Interviewer: The target is a YCII-related domain-containing protein with this sequence: MRVTLRSTGRRSAPGSLAIMFVMELTYTAPVERVDALLDAHIEWLDAQYAAGVFLASGRKNPRDGGVILAAGVDRAEIERIAAADPFSVEGVCAYRITEFYATKTADGIAAYRETLPS

The starting design is a 70-residue minibinder: SPRREALSALIPLMQGTIPQLQAELARLLQAVKDGEDNARTRRKVDRTKRNLGIAGDRLAELKRERAAAQ

Co-folded model of the target and the binder:
């Protein structure tokens, strides 16, 4: 089956402003329930990396959730993406999403750096 | 234009994703040939093919948008 993500808001790619998101998830269920969904969660992550939306992600220390760095789509799309996470669908985590302007970046992600109007 | 400049910076990032997925697919197909032909490995093959499609479609979209940007 072919998966097409064209409708997921990618048109919010920056003009003069780069908006990035920190998507923090926190487990709301025992870790055993979270681990049972981990393969599905990873598949969801990999689709968003393939779409260029997710830039980095990882487990929090101490382990009570994870963090995802995302860009290239608008907030409504990020919220839809978070709602589609198997962890969200099964009710084992809560997301907190922070939107910020990337006024400084490392060179590897300079495409997302805010450019001020001249 | 700022839009064209941003798209020109994004396209190489997506161009880098495709070879990585192709290499992963090649590793998975080799694992199947080497005797790891099971449901988990087949699911990973299918997922990787899907993600290649996603990345290719996104790259084509970015190139189209850059060509249309002023």
């Amino acid at each position: 089956m072919r998966v097409t993500l064209r409708s997921t808001g990618r048109r919010s790619a920056p003009g003069s402003l780069a908006i990035m998101f920190v998507m923090e998830l926190t487990y709301t269920a025992p870790v055993e329930r979270v681990d049972a969904l981990l393969d599905a969660h990873i598949e969801w992550l990999d689709a968003q990396y393939a779409a260029g939306v997710f830039l980095a992600s990882g487990r929090k220390n101490p382990r009570d959730g994870g963090v995802i760095l995302a860009a290239g789509v608008d907030r409504a799309e990020i919220e839809r993406i978070a709602a589609a996470d198997p962890f969200s669908v099964e009710g084992v985590c809560a997301y907190r999403i922070t939107e910020f302007y990337a006024t400084k970046t490392a060179d590897g992600i300079a495409a997302y750096r805010e450019t001020l109007p001249s | 234009s700022p839009r064209r400049e941003a798209l020109s910076a994004l396209i190489p990032l997506m161009q880098g994703t495709i070879p990585q997925l192709q290499a992963e697919l090649a590793r998975l197909l080799q694992a199947v040939k080497d005797g790891e032909d099971n449901a988990r490995t087949r699911r990973k093959v299918d997922r990787t093919k899907r993600n290649l499609g996603i990345a290719g479609d996104r790259l084509a979209e970015l190139k189209r948008e850059r060509a249309a940007a002023q």

Where do they meet?

Designer: The binder's two helices lie against an alanine-rich helical surface. The first touches target Ala51, Ala111 and Tyr112; the second covers target Glu43, Ala47, Ala50 and Ala51 and reaches Arg10. Every structure and outcome here is a computed prediction, with no assay behind it.

Interviewer: Each trial is compared with the best design so far, the template. What does A6Q+M14Q do in the binder's first helix?

Designer: Ala6 only grazes target Pro14, and Met14 rests on target Ala51. The modelled interaction gets stronger, and this becomes the template. Gln6 lies against target Leu17, while Gln14 hydrogen-bonds to the backbone of target Ala50. Small alanines may leave that backbone accessible to an amide, though either substitution could be responsible.

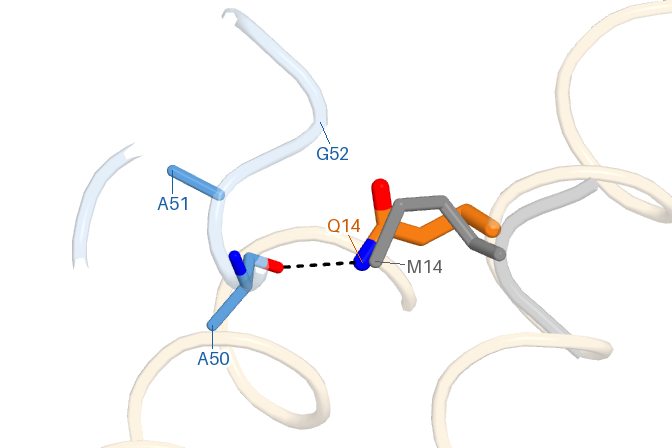
M14Q beside target Ala50, Ala51 and Gly52, with the old side chain gray, the new one orange and target residues blue. Only one of the repeated predictions is pictured each time, with dashes for its possible hydrogen bonds; the description keeps to bonds found in a majority of the models.

Interviewer: What about A9G+R47S?

Designer: Ala9 sits against target Ala111, and Arg47, on the second helix, forms a salt bridge with target Glu43. The modelled interaction becomes much stronger, so both are carried forward. Gly9 hardly reaches Ala111, and Ser47 still touches Glu43 without the charge pairing. Smaller residues might let the helices settle better, but the contacts do not explain the gain.

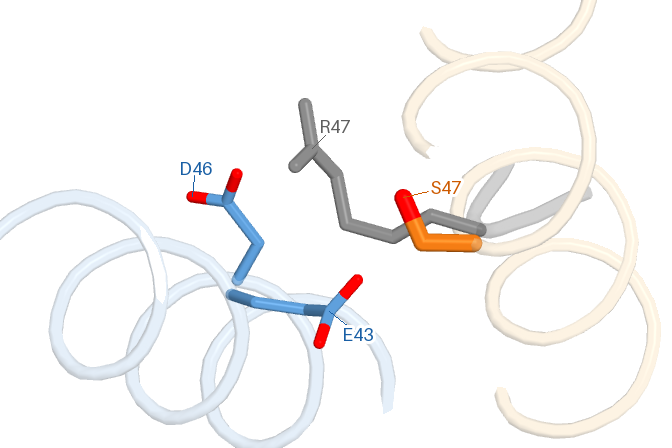
R47S near target Glu43 and Asp46.

Interviewer: How does Q6Y+I54F fare?

Designer: In the template, Gln6 touches target Leu17 and hydrogen-bonds to the backbone of target Ala111, while Ile54 covers target Ala50 and Ala51. This pair leaves the modelled interaction far weaker. The binder shifts, with Tyr6 bonding to the backbone of Leu17 and Phe54 moving onto target Ala47. Two aromatic rings may be too bulky for the earlier fit.

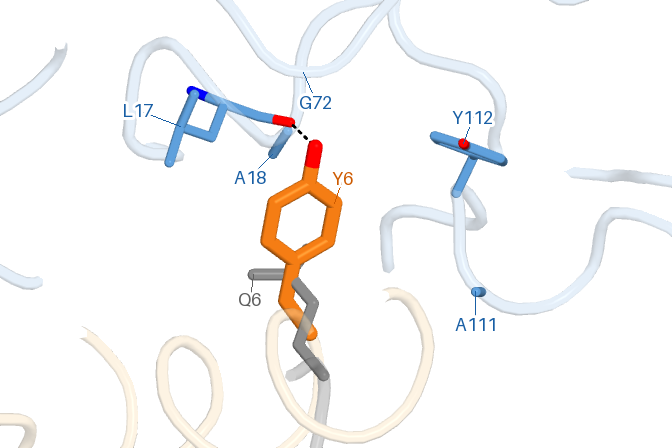
Q6Y among target Leu17, Ala18, Ala111 and Tyr112.

Interviewer: And R50K+K63L, on the second helix?

Designer: Binder Arg50 pairs with target Glu43, and Lys63 has no regular partner on the target. The modelled interaction is essentially unchanged, and the template stays. Neither new residue keeps a target contact, which suggests that this particular salt bridge is dispensable.

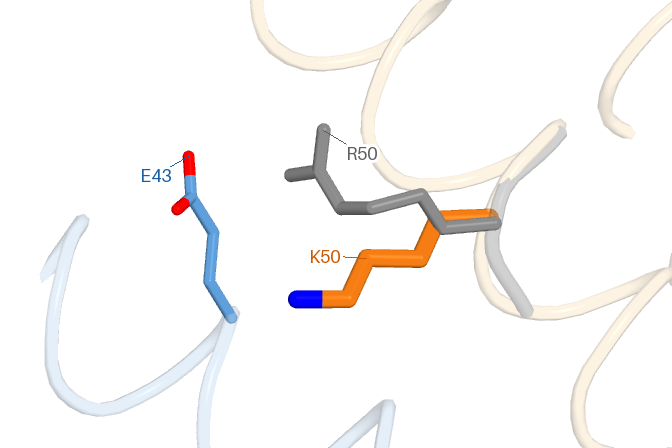
R50K beside target Glu43.

Interviewer: What happens with P2D+S47E?

Designer: Pro2 makes no lasting contact, whereas Ser47 lies against target Glu43. The modelled interaction weakens sharply, and the binder cannot be placed reliably. Repulsion between Glu47 and the target's acidic Glu43 and Asp46 is plausible, although Asp2 may contribute.

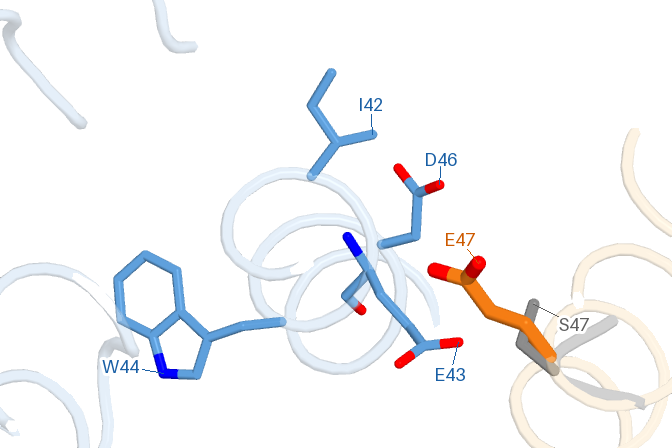
S47E laid onto the earlier design's pose, near target Glu43 and Asp46.

Interviewer: What does A55K do alone?

Designer: Binder Ala55 rests on target Ala50. With lysine there, the modelled interaction is much weaker. Lys55 still touches Ala50, but the binder changes position. Two facing alanines allow helices to approach closely, and a long, charged side chain probably disturbs that fit.

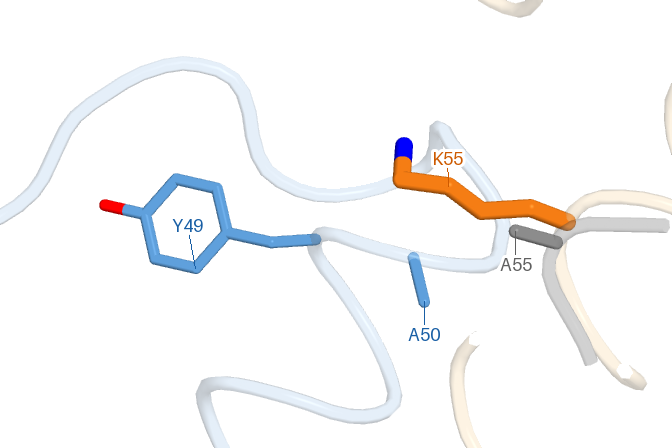
A55K next to target Tyr49 and Ala50.

Interviewer: And E24K?

Designer: Glu24, on the binder's first helix, has no consistent target contact. Reversing its charge strengthens the modelled interaction, and Lys24 joins the template. It forms a salt bridge with target Asp46. As the only substitution, it earns the credit, probably because it offers a positive charge to an acidic patch.

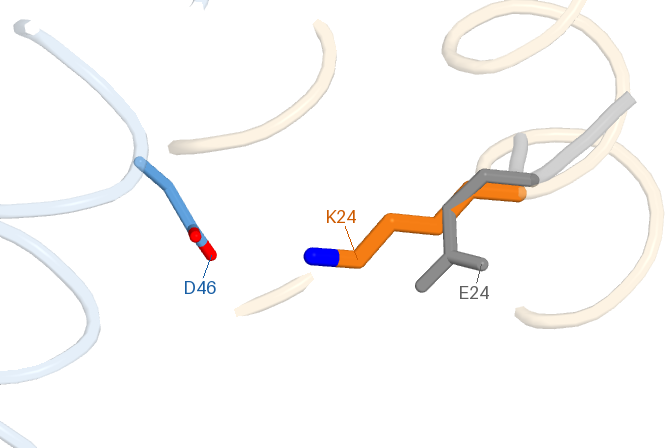
E24K and target Asp46.

Interviewer: Where does N51D+E65M lead?

Designer: Asn51 touches target Ala50, and Glu65 is outside the interface. The modelled interaction gets weaker. Asp51 keeps the Ala50 contact but also presses close to target Asp46, while Met65 finds no partner. The neighbouring negative charges are the likeliest cause, since aspartate and asparagine are nearly the same shape.

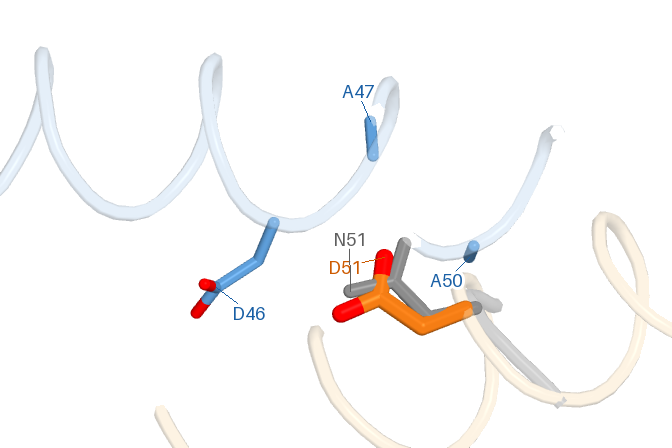
N51D near target Asp46, Ala47 and Ala50.

Interviewer: What of I54L+A55K?

Designer: Ile54 covers target Ala50 and Ala51, and Ala55 also meets Ala50. The result is a far weaker modelled interaction. Leu54 touches target Ala47 and Ala50, and Lys55 bonds to the backbone of target Tyr49 and Ala50. However, binder Gln14 loses its hydrogen bond and binder Arg43 its salt bridge. A55K is costly alone, so leucine is not necessarily to blame.

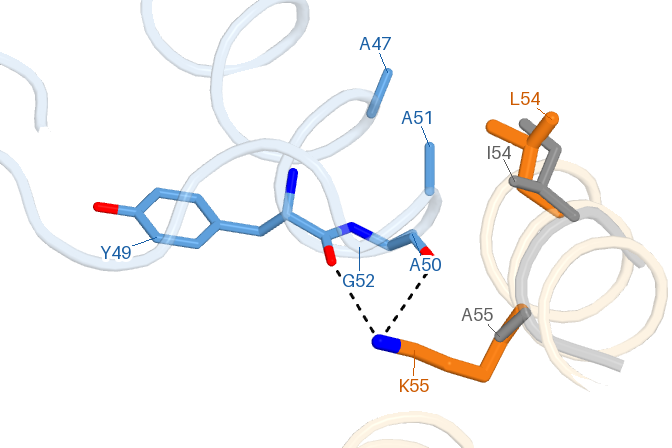
I54L+A55K beside target Ala47, Tyr49, Ala50 and Ala51.

Interviewer: How about S47R+I54R?

Designer: Ser47 meets target Glu43, and Ile54 sits on the target's alanine pair. The modelled interaction loses a great deal of strength, and no dependable arrangement emerges. Arginine at 47 is compatible with a defined pose in the starting design, so suspicion falls more on Arg54, which would put a charge on a nonpolar patch.

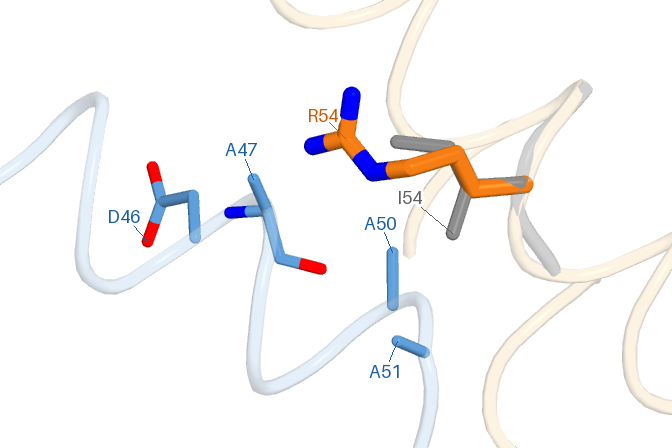
I54R laid onto the earlier design's pose, by target Asp46, Ala47, Ala50 and Ala51.

Interviewer: What comes of N51H+E65K?

Designer: Asn51 lies on target Ala50, while Glu65 has no stable target contact. Here the modelled interaction gets much weaker. His51 hydrogen-bonds to target Glu43 and touches Asp46, Ala47 and Ala50 along the same helix; Lys65 stays free. Binder Arg43 and Ser47 both lose Glu43, although binder Arg50 picks it up. The ring may gain its contacts at its neighbours' expense.

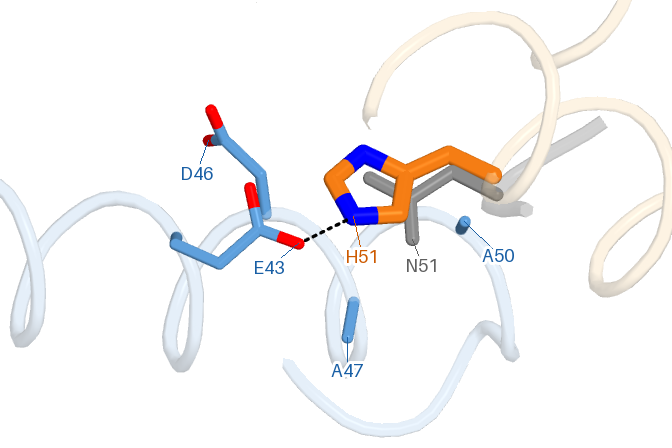
N51H among target Glu43, Asp46, Ala47 and Ala50.

Interviewer: And R43L+E61T?

Designer: Binder Arg43 forms a salt bridge with target Glu43, and Glu61 brushes target Arg11. The pair greatly weakens the modelled interaction. Neither replacement holds a target contact, and the binder shifts. Losing a charge pair at the acidic patch is a reasonable explanation, but this trial does not isolate it.

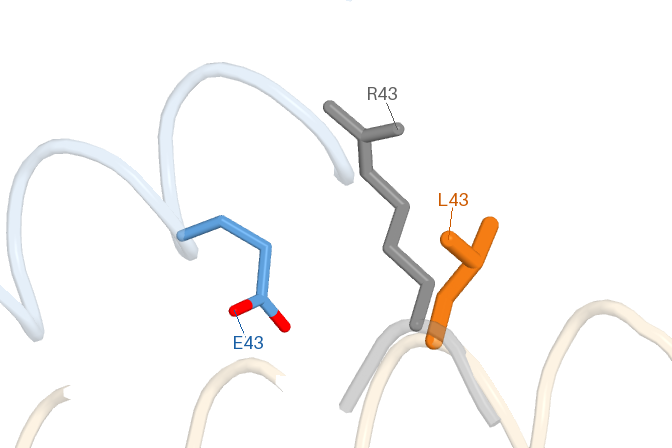
R43L beside target Glu43.

Interviewer: What does K49I+I54R give?

Designer: Lys49 has no persistent target partner, while Ile54 covers target Ala50 and Ala51. The modelled interaction is far weaker, with the binder's placement left uncertain. Both variants containing Arg54 behave this way, adding to the suspicion that the alanine patch tolerates arginine poorly.

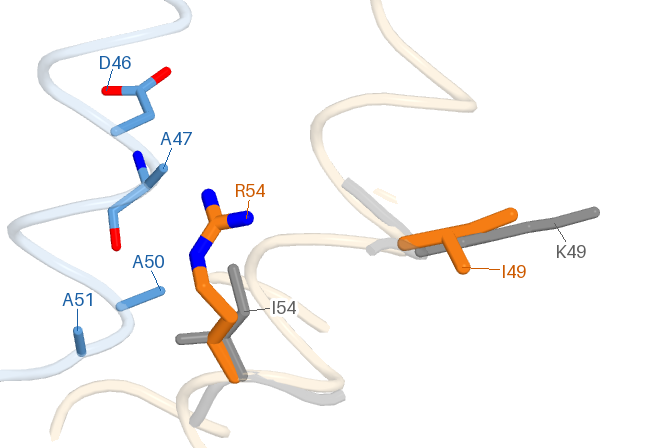
K49I+I54R laid onto the earlier design's pose, with target Asp46, Ala47, Ala50 and Ala51.

Interviewer: On the first helix, what about R3N+T17L?

Designer: Neither Arg3 nor Thr17 regularly touches the target. The strength of the modelled interaction stays about level, so the template is kept. Asn3 grazes target Gly15, Leu17 rests on target Ala50, and the binder's N-terminus picks up contacts with target Ser16 and Leu17. Extra contacts evidently need not improve a prediction.

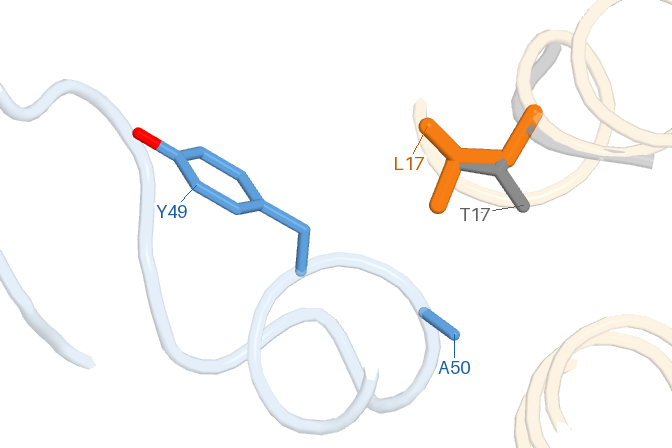
T17L near target Tyr49 and Ala50.

Interviewer: How does I54Y do by itself?

Designer: It replaces the isoleucine over target Ala50 and Ala51, and the modelled interaction weakens. Tyr54 keeps both contacts and adds target Ala47, so lost coverage is not the explanation. Isoleucine's compact, branched shape may simply suit this shallow surface better than a ring with a polar tip.

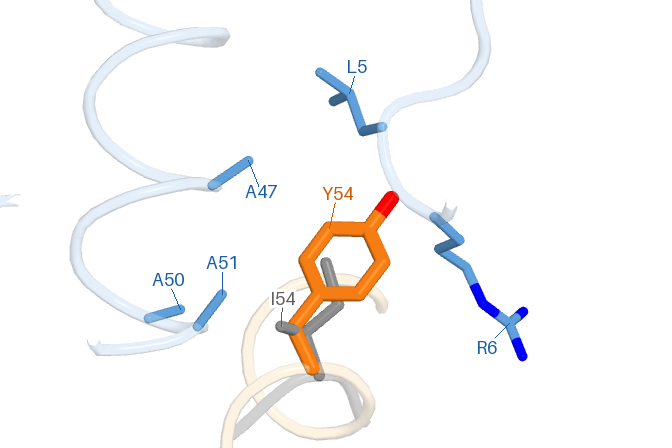
I54Y with target Ala47, Ala50 and Ala51.

Interviewer: What is the effect of R3N+R58F?

Designer: Arg3 is free of the target, and Arg58 lies against target Arg11 despite their like charges. A much weaker modelled interaction follows. Phe58 meets target Leu5, Ala51 and Gly52, the binder shifts, and its Gln6 loses the backbone bond to target Ala111. Asn3 again grazes target Gly15, as in the neutral R3N+T17L trial, so Phe58 is the likelier cause, perhaps by drawing the helix toward another surface.

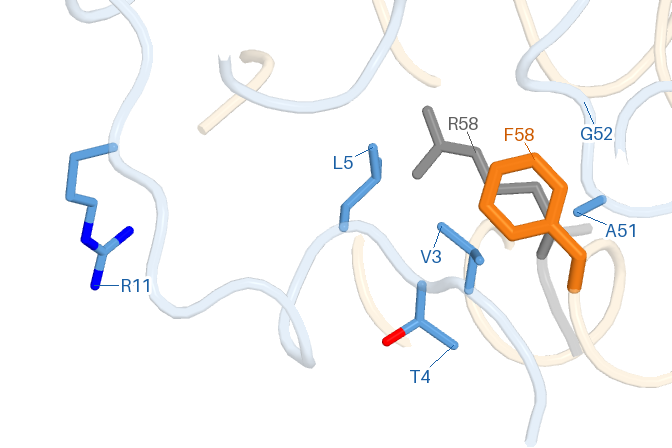
R58F near target Leu5, Arg11, Ala51 and Gly52.

Interviewer: And N51K+R58I?

Designer: Asn51 touches target Ala50, and Arg58 touches target Arg11. The modelled interaction turns far weaker, leaving no trustworthy pose to inspect. Lysine could crowd the close approach at 51, or isoleucine could lack the reach needed at 58; the two cannot be separated.

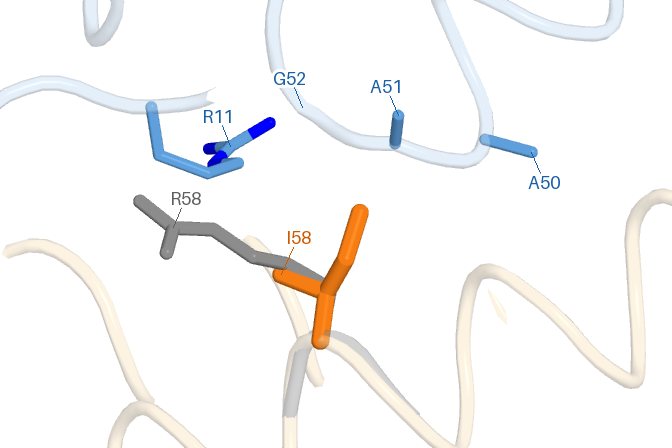
R58I laid onto the earlier design's pose, near target Arg11, Ala50, Ala51 and Gly52.

Interviewer: What happens with R3K+L13R?

Designer: Arg3 has no settled contact, and Leu13 skims target Gly108 and Tyr112. The modelled interaction comes out weaker. Lys3 remains free, while Arg13 lightly touches those same target residues plus Phe54 and Leu55. A charge in these largely nonpolar surroundings probably gives up water for little return.

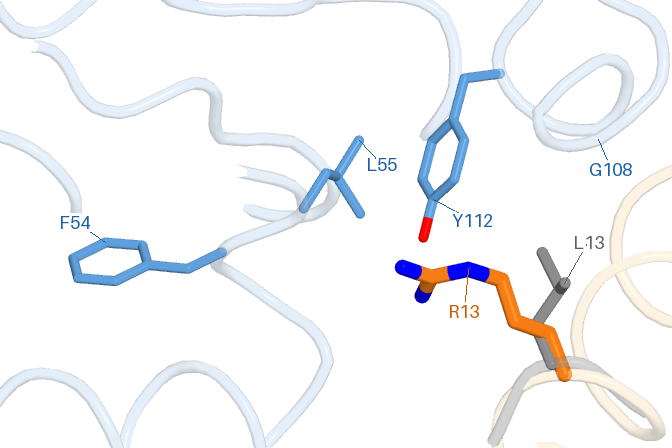
L13R among target Phe54, Leu55, Gly108 and Tyr112.

Interviewer: Which design ranks highest overall?

Designer: The template carrying A6Q+A9G+M14Q+E24K+R47S, whose modelled interaction is far stronger than the starting design's and whose interface is predicted with confidence. Its sequence is: SPRREQLSGLIPLQQGTIPQLQAKLARLLQAVKDGEDNARTRRKVDSTKRNLGIAGDRLAELKRERAAAQ

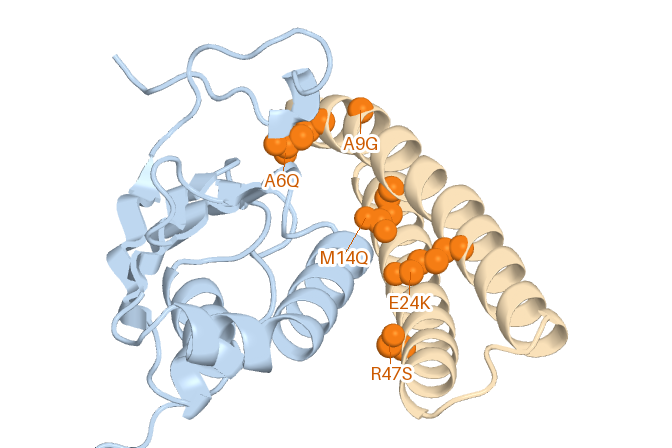
The whole final complex, with the target pale blue, the binder pale orange and side chains that differ from the start as orange spheres.

Interviewer: So what does this target want from a binder?

Designer: The predictions favor compact, uncharged residues over target Ala50 and Ala51, supplied by binder Asn51, Ile54 and Ala55. On the first helix, Leu10 covers target Ala111 and Tyr112, while Gln6 and Gln14 hydrogen-bond to the target backbone. Those glutamines are favored as a pair, as are the small Gly9 and Ser47.

Along the target's acidic stretch, the predictions favor well-placed positive charges: binder Lys24, Arg40 and Arg43 pair with target Asp46, Asp39 and Glu43, respectively, though only Lys24 is tested alone. They also favor keeping binder Arg58, despite its neighbour, target Arg11.

The clearest things to avoid in the binder are lysine at 55 and tyrosine at 54. Paired substitutions also argue, less directly, against acids at 47 or 51, larger residues at 51, arginine at 13 or 54, and nonpolar replacements at 43 or 58.